Designing a minibinder against a thermonuclease family protein

The target is a thermonuclease family protein from Sphingomonadaceae.

Target sequence: MFSGVVRYVGDGDSLCIGPKGKPDRWVEVRLADFNAPELNERGGQRAKALLRQLAMGRRLVCTAGRRSYDRVVAACTRDGRAVGDELRRRGGTEGGR

Starting binder sequence: NFSVNDFNSVDVESEDFEDQIIFQINKARRKAGGKLADILFDGIAKLLKKLLKAGVSFETIKETIKEAVRIAMEIVEKAKSQ

The two are predicted to dock like this:
Amino acid sequence: MFSGVVRYVGDGDSLCIGPKGKPDRWVEVRLADFNAPELNERGGQRAKALLRQLAMGRRLVCTAGRRSYDRVVAACTRDGRAVGDELRRRGGTEGGR
Amino acid sequence: NFSVNDFNSVDVESEDFEDQIIFQINKARRKAGGKLADILFDGIAKLLKKLLKAGVSFETIKETIKEAVRIAMEIVEKAKSQ
Repeated sequence: MFSGVVRYVGDGDSLCIGPKGKPDRWVEVRLADFNAPELNERGGQRAKALLRQLAMGRRLVCTAGRRSYDRVVAACTRDGRAVGDELRRRGGTEGGR
Repeated sequence: NFSVNDFNSVDVESEDFEDQIIFQINKARRKAGGKLADILFDGIAKLLKKLLKAGVSFETIKETIKEAVRIAMEIVEKAKSQ
């Protein structure tokens, strides 16, 4: 279990958390509970914008599952609410589904 | 994995712009690896600081650093194939 403030959103299911001003300590997270369209697919930019609205600048608490290359695959919560569930409730659509 | 397209995630309007660029530079450095990469990426980090100090727009800095990283990765890869 780890936590941090979102410093950027890479796409609709990827973001970076960590301390301000210390990018060498930032952790890139792939959300385990949401599969966004790719940025170049229909809906990809909208999914990124939605994750940014939900999470940018907010503290997330994440439970790591496994590493996927140089990222941590994790389920994350904001204020105790699963980010994936919040994305779906706010109209987020998933790629390939 | 790192691709130079990872720089597209950098938000030119963010107050964290410099740190986002540094994060991507560090990812590329780790991917490239080795002493030549360390030298080249130290130079890129210094270039970033000079561009920021000179007041160059964040959009121009982003594209300039992205291209510098692409070239550095190419040089390191070519040196490994010798």

All structures and binding outcomes here are computed predictions, not measurements.

The first design substitutes N to D at binder position 8 and I to V at position 22. The predicted effect is neutral. Residue 8, in helix 1, loses a marginal contact with target K48, while the smaller valine in helix 2 still rests against target P23. The starting design remains the running best.

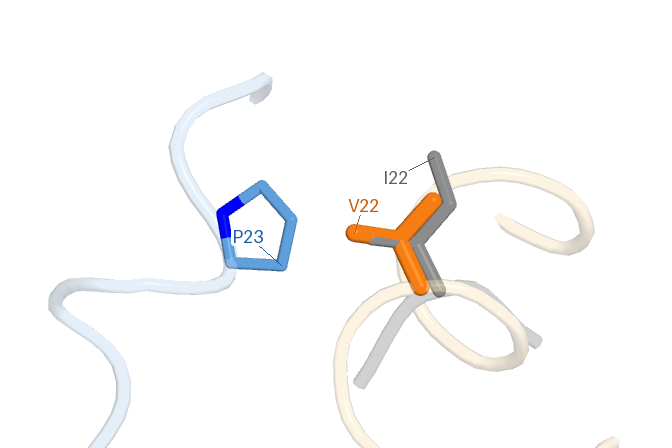
I to V at position 22 beside target P23, with the old side chain gray, the new one orange and target residues blue. The close-ups each come from a single predicted structure, whose polar contacts are dashed; the text follows the consensus of the predictions, so the two can differ.

Design 2 combines E to Y at position 15, Q to W at 20 and F to V at 23. This is predicted to impair binding severely, and no reliable complex emerges. Originally, E15 forms a loop salt bridge with target K20, Q20 hydrogen-bonds to the backbone of target R7, and F23 lies against target Y8, C16, P23 and W26. Lost charge, added bulk or reduced packing could each contribute.

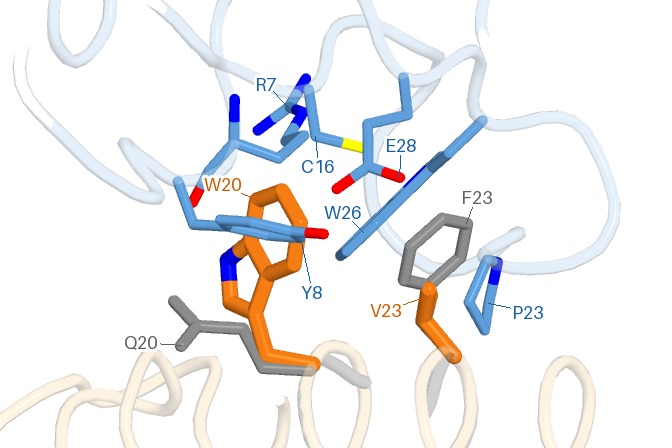
F to V at 23 and Q to W at 20, overlaid on the earlier pose near target R7, Y8, C16 and W26.

Design 3 substitutes S to N at position 9, D to N at 19 and A to E at 54. The calculation disfavors it and leaves its placement uncertain. Before the substitutions, S9 touches target Y8, D19 hydrogen-bonds to the backbone of target G21, and A54 has no lasting target contact. Asparagine may be a weaker partner for that backbone than charged aspartate.

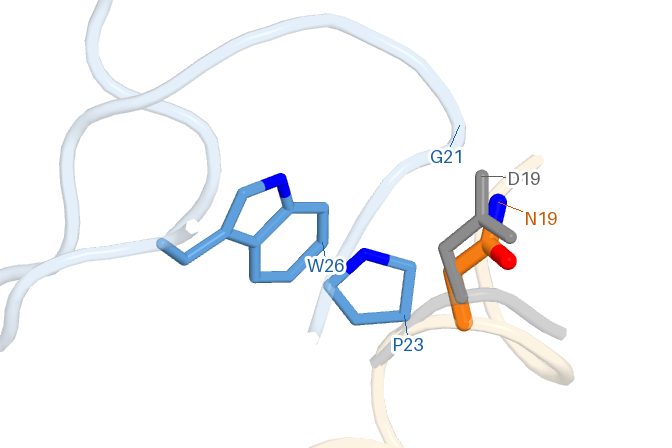
D to N at 19, with target G21, P23 and W26.

Design 4 carries Q to H at position 24 and N to Q at 26, both in helix 2. The predicted effect is strongly positive. Histidine keeps the hydrogen bond to target Y8 and adds packing against it, plausibly through its flat ring. Residue 26 makes no stable target contact in either form, though an indirect contribution is possible. Binder S9 gains contacts with target G10 and K48, and binder F23 with target E28, while binder D16 loses its salt bridge to target R7. This becomes the running best, and both substitutions carry forward.

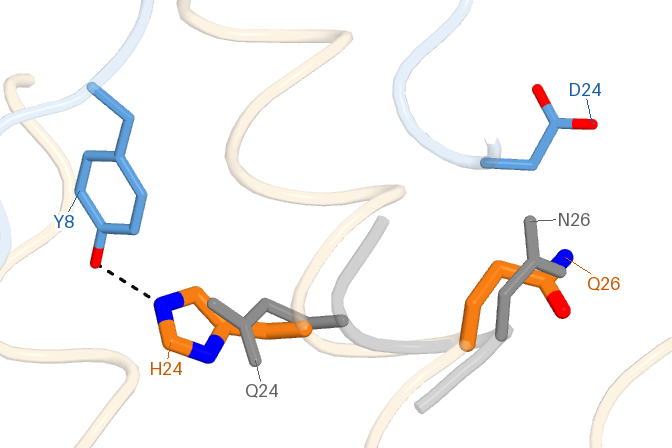
Q to H at 24 and N to Q at 26, with target Y8 and D24.

Design 5 has I to F at position 22 and F to Y at 23. The pair is expected to hurt. Residue 22 still meets target P23, and tyrosine keeps the packing on target Y8, C16 and W26 while hydrogen-bonding to target E28. These contacts do not explain the decline, but they show that an added hydrogen bond guarantees no gain.

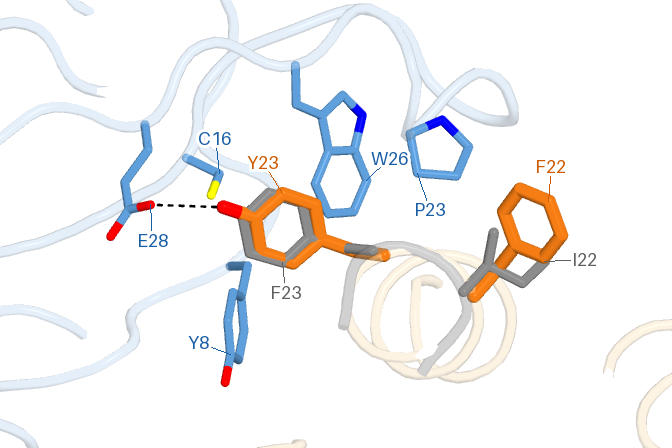
F to Y at 23 and I to F at 22, with target Y8, C16, P23, W26 and E28.

Design 6 substitutes V to L at position 10, E to Q at 15 and Q to Y at 20. The calculation strongly disfavors it. Loop residues 10 and 15 lose faint contacts with target Y8 and K20, respectively. Tyrosine 20 retains the bond to the target R7 backbone but leaves target Y8, and binder S9 loses target Y8 and G10. The larger side chains may shift the binder off this strand.

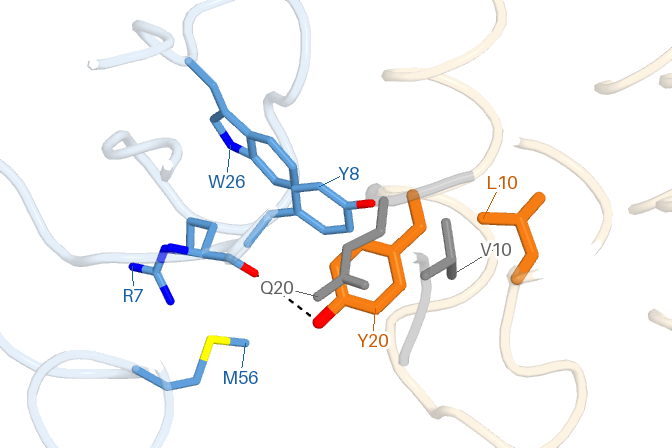
Q to Y at 20 and V to L at 10, with target R7, Y8, W26 and M56.

Design 7 introduces D to K at position 16, D to N at 19 and K to Y at 27. It is predicted to be highly deleterious, with no dependable binding arrangement. In the running best, binder D16 pairs with target K20, and binder K27 with target E28 and D70. Reversing one charge and removing the other probably spoils this complementarity, and the substitution at 19 may add to the damage.

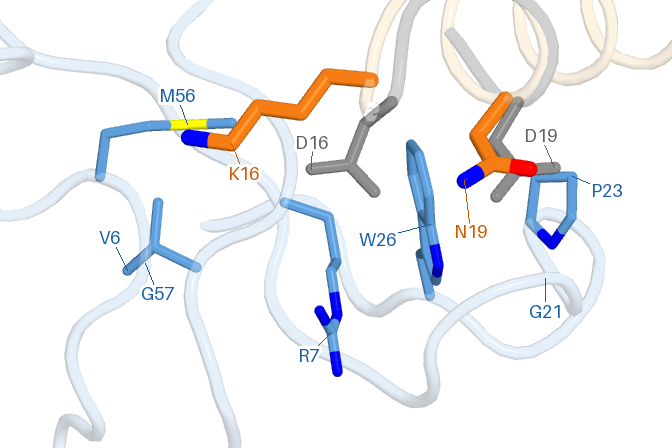
D to N at 19 and D to K at 16, overlaid on the earlier pose near target R7, G21, P23 and W26.

Design 8 makes the substitutions S to D at position 9, S to A at 14 and E to K at 15. The predicted effect is negative. Aspartate 9 reaches target L39 but gives up target Y8 and the hydrogen bond to the target G10 backbone, suggesting that serine fits better. Residues 14 and 15 lose glancing contacts, and the salt bridges from binder D16 to target K20 and binder K27 to target D70 disappear.

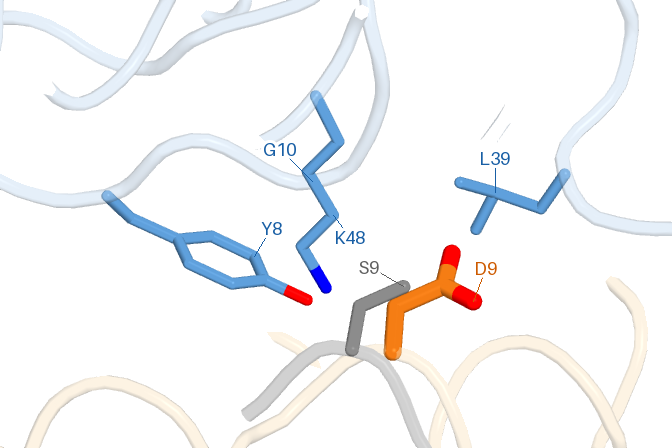
S to D at 9, with target Y8, G10, L39 and K48.

Design 9 brings together E to Y at position 15, D to Q at 16 and I to K at 22. It is predicted to impair binding. Residue 15 still only grazes target K20, and residue 22 stays against target P23. Glutamine 16 trades the salt bridge with target K20 for packing on target M56, so losing acidic groups near a basic patch is a plausible cause.

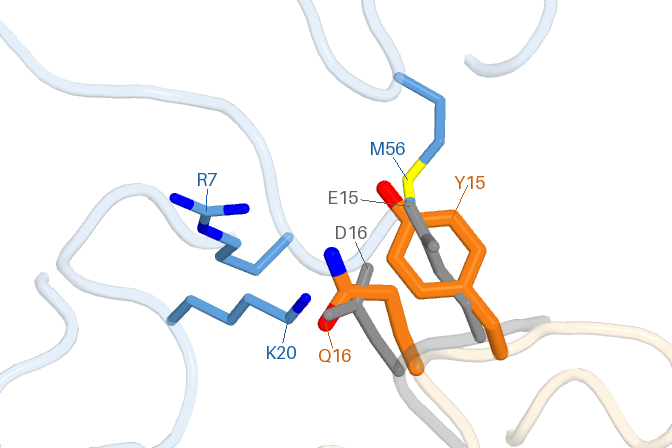
D to Q at 16 and E to Y at 15, with target R7, K20 and M56.

Design 10 pairs Q to W at position 20 with F to I at 23. This is expected to hurt greatly, and the binder cannot be placed reliably. Both original residues lie against target Y8 and W26. Tryptophan may crowd that surface, while branched isoleucine lacks the broad face of phenylalanine.

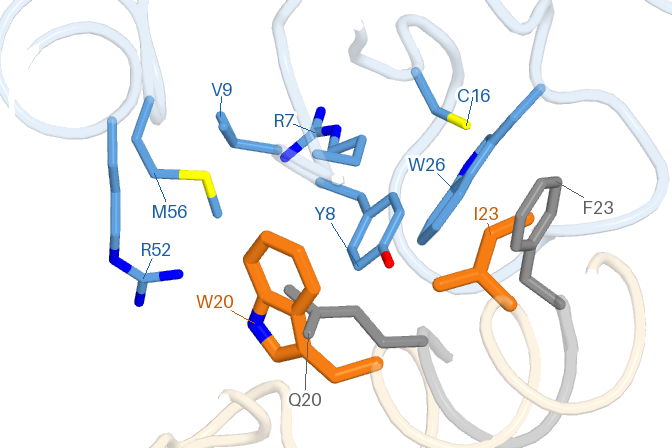
F to I at 23 and Q to W at 20, with target residues including R7, Y8, C16 and W26.

Design 11 substitutes D to E at position 19 and Q to E at 20. The predicted effect is strongly negative. Residue 19 keeps its contacts, but glutamate 20 loses target W26 and the hydrogen bond to the target R7 backbone. Although similar in shape to glutamine, charged glutamate cannot donate a side-chain hydrogen bond, which may explain that loss. Binder S9 also leaves target Y8, and binder K27 leaves target D70.

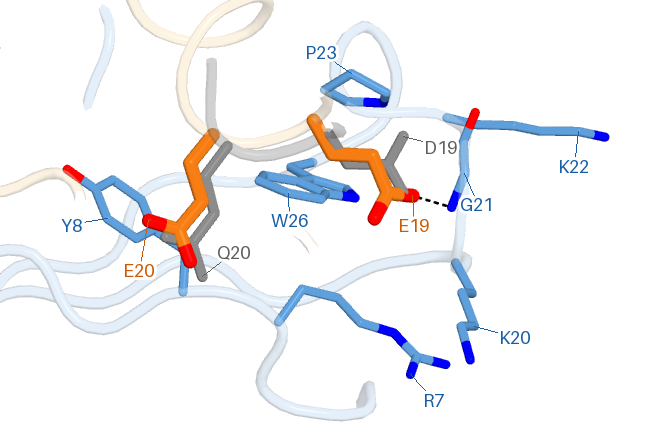
D to E at 19 and Q to E at 20, with target residues including R7, Y8, G21 and W26.

Design 12 has S to N at position 9 and Q to K at 20. The calculation disfavors the combination. Asparagine keeps the hydrogen bonds at position 9 but exchanges target Y8 for L39. Lysine preserves the packing at 20 without bonding to the target R7 backbone, and binder D19 loses its bond to target G21. A new salt bridge from binder D11 to target K48 apparently does not compensate.

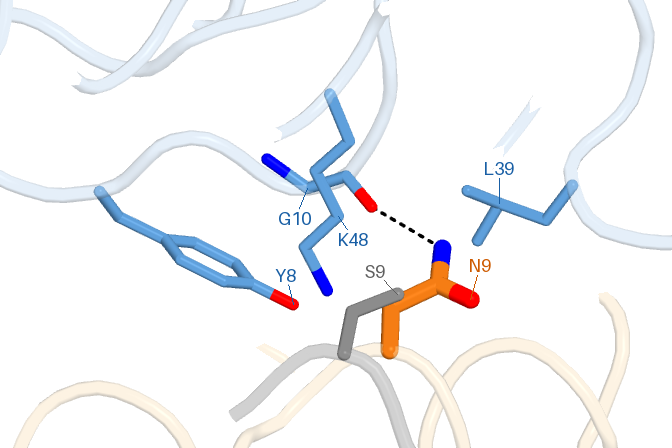
S to N at 9, with target Y8, G10, L39 and K48.

Design 13 combines Q to K at position 20 with I to T at 22. It is predicted to be deleterious. Threonine still touches target P23, but lysine retains only target Y8. The bonds to the target R7 and G21 backbones vanish again, suggesting that glutamine 20 also helps seat neighboring binder D19.

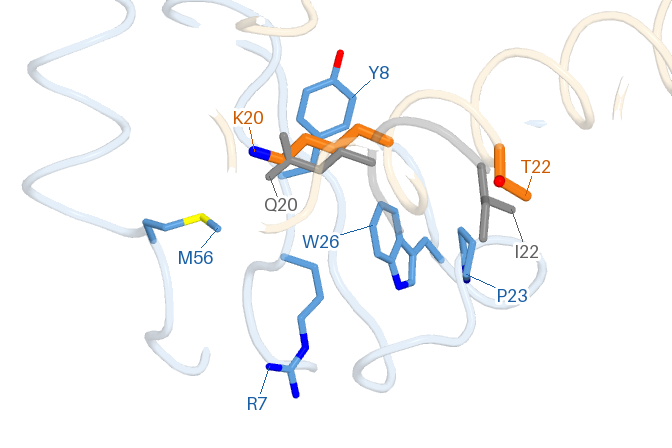
Q to K at 20 and I to T at 22, with target R7, Y8, P23, W26 and M56.

Design 14 substitutes D to G at position 11, E to A at 15 and H to Q at 24. Binding is predicted to be greatly impaired, and the geometry of the complex is unresolved. The substitutions remove the acid that pairs with target R52, another near target K20, and the ring against target Y8. Glycine may also loosen the loop, so no single cause stands out.

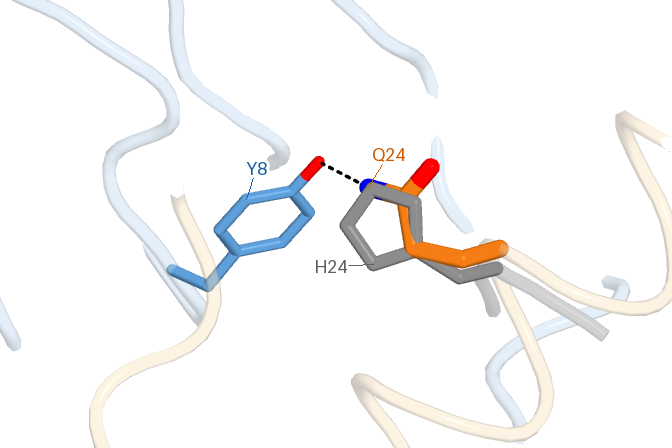
H to Q at 24, beside target Y8.

Design 15 carries D to F at position 19, Q to E at 20 and F to I at 23. It is strongly disfavored by the calculation, which finds no trustworthy docking position. All the original residues pack against target W26, and D19 and Q20 also bond to the target backbone. Altering them together probably dismantles the center of the interface.

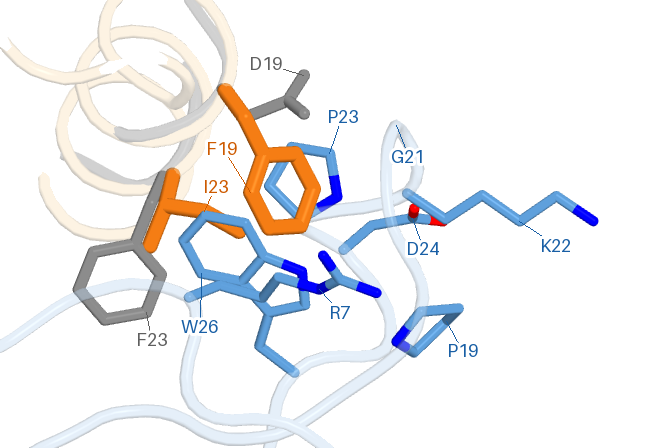
D to F at 19 and F to I at 23, overlaid on the earlier pose near target R7, G21, P23 and W26.

Design 16 substitutes N to D at position 8, F to K at 58 and E to K at 59. It is predicted to improve binding. Aspartate 8 now brushes target K48, and binder S9 gains another hydrogen bond to that lysine. Residues 58 and 59, in helix 4, have no persistent target contact before or after. Since D8 also appeared in a neutral design, the contacts do not settle which substitution helps. All three enter the running best.

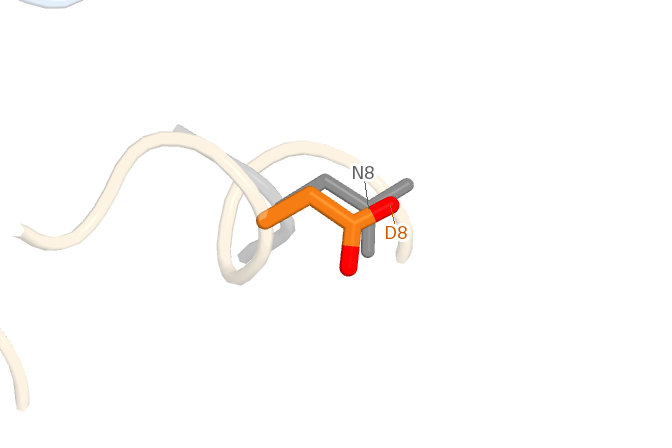
N to D at 8, with no target residue close enough to be drawn.

Design 16 is the best overall, with a confidently modelled interface and much better predicted binding than the start. It carries D8, H24, Q26, K58 and K59.

Final binder sequence: NFSVNDFDSVDVESEDFEDQIIFHIQKARRKAGGKLADILFDGIAKLLKKLLKAGVSKKTIKETIKEAVRIAMEIVEKAKSQ

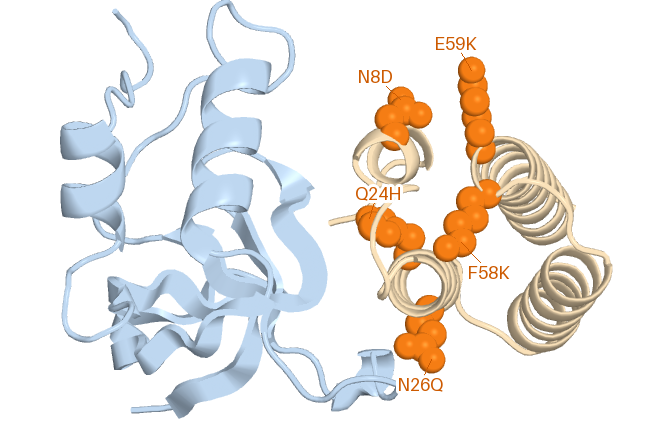
The final complex, with the target pale blue, the binder pale orange and side chains that differ from the start as orange spheres.

The predictions favor a binder whose helix 2 covers target Y8 and W26, though substitutions were always made in groups and individual preferences are inferred. The favored side chains are phenylalanine at 23 for broad packing, histidine at 24 to pack and hydrogen-bond with target Y8, and glutamine at 20 and aspartate at 19 to bond with the target R7 and G21 backbones. Isoleucine or valine at 22 suits target P23, and a small serine at 9 fits against target Y8, G10 and K48.

Around this center, the predictions favor complementary charges: acids at binder 15 and 16 facing target K20 and R7, and lysine at 27 facing target E28. They disfavor designs that put aromatic or charged residues at 20, replace phenylalanine 23, enlarge serine 9 or strip the acids from the loop.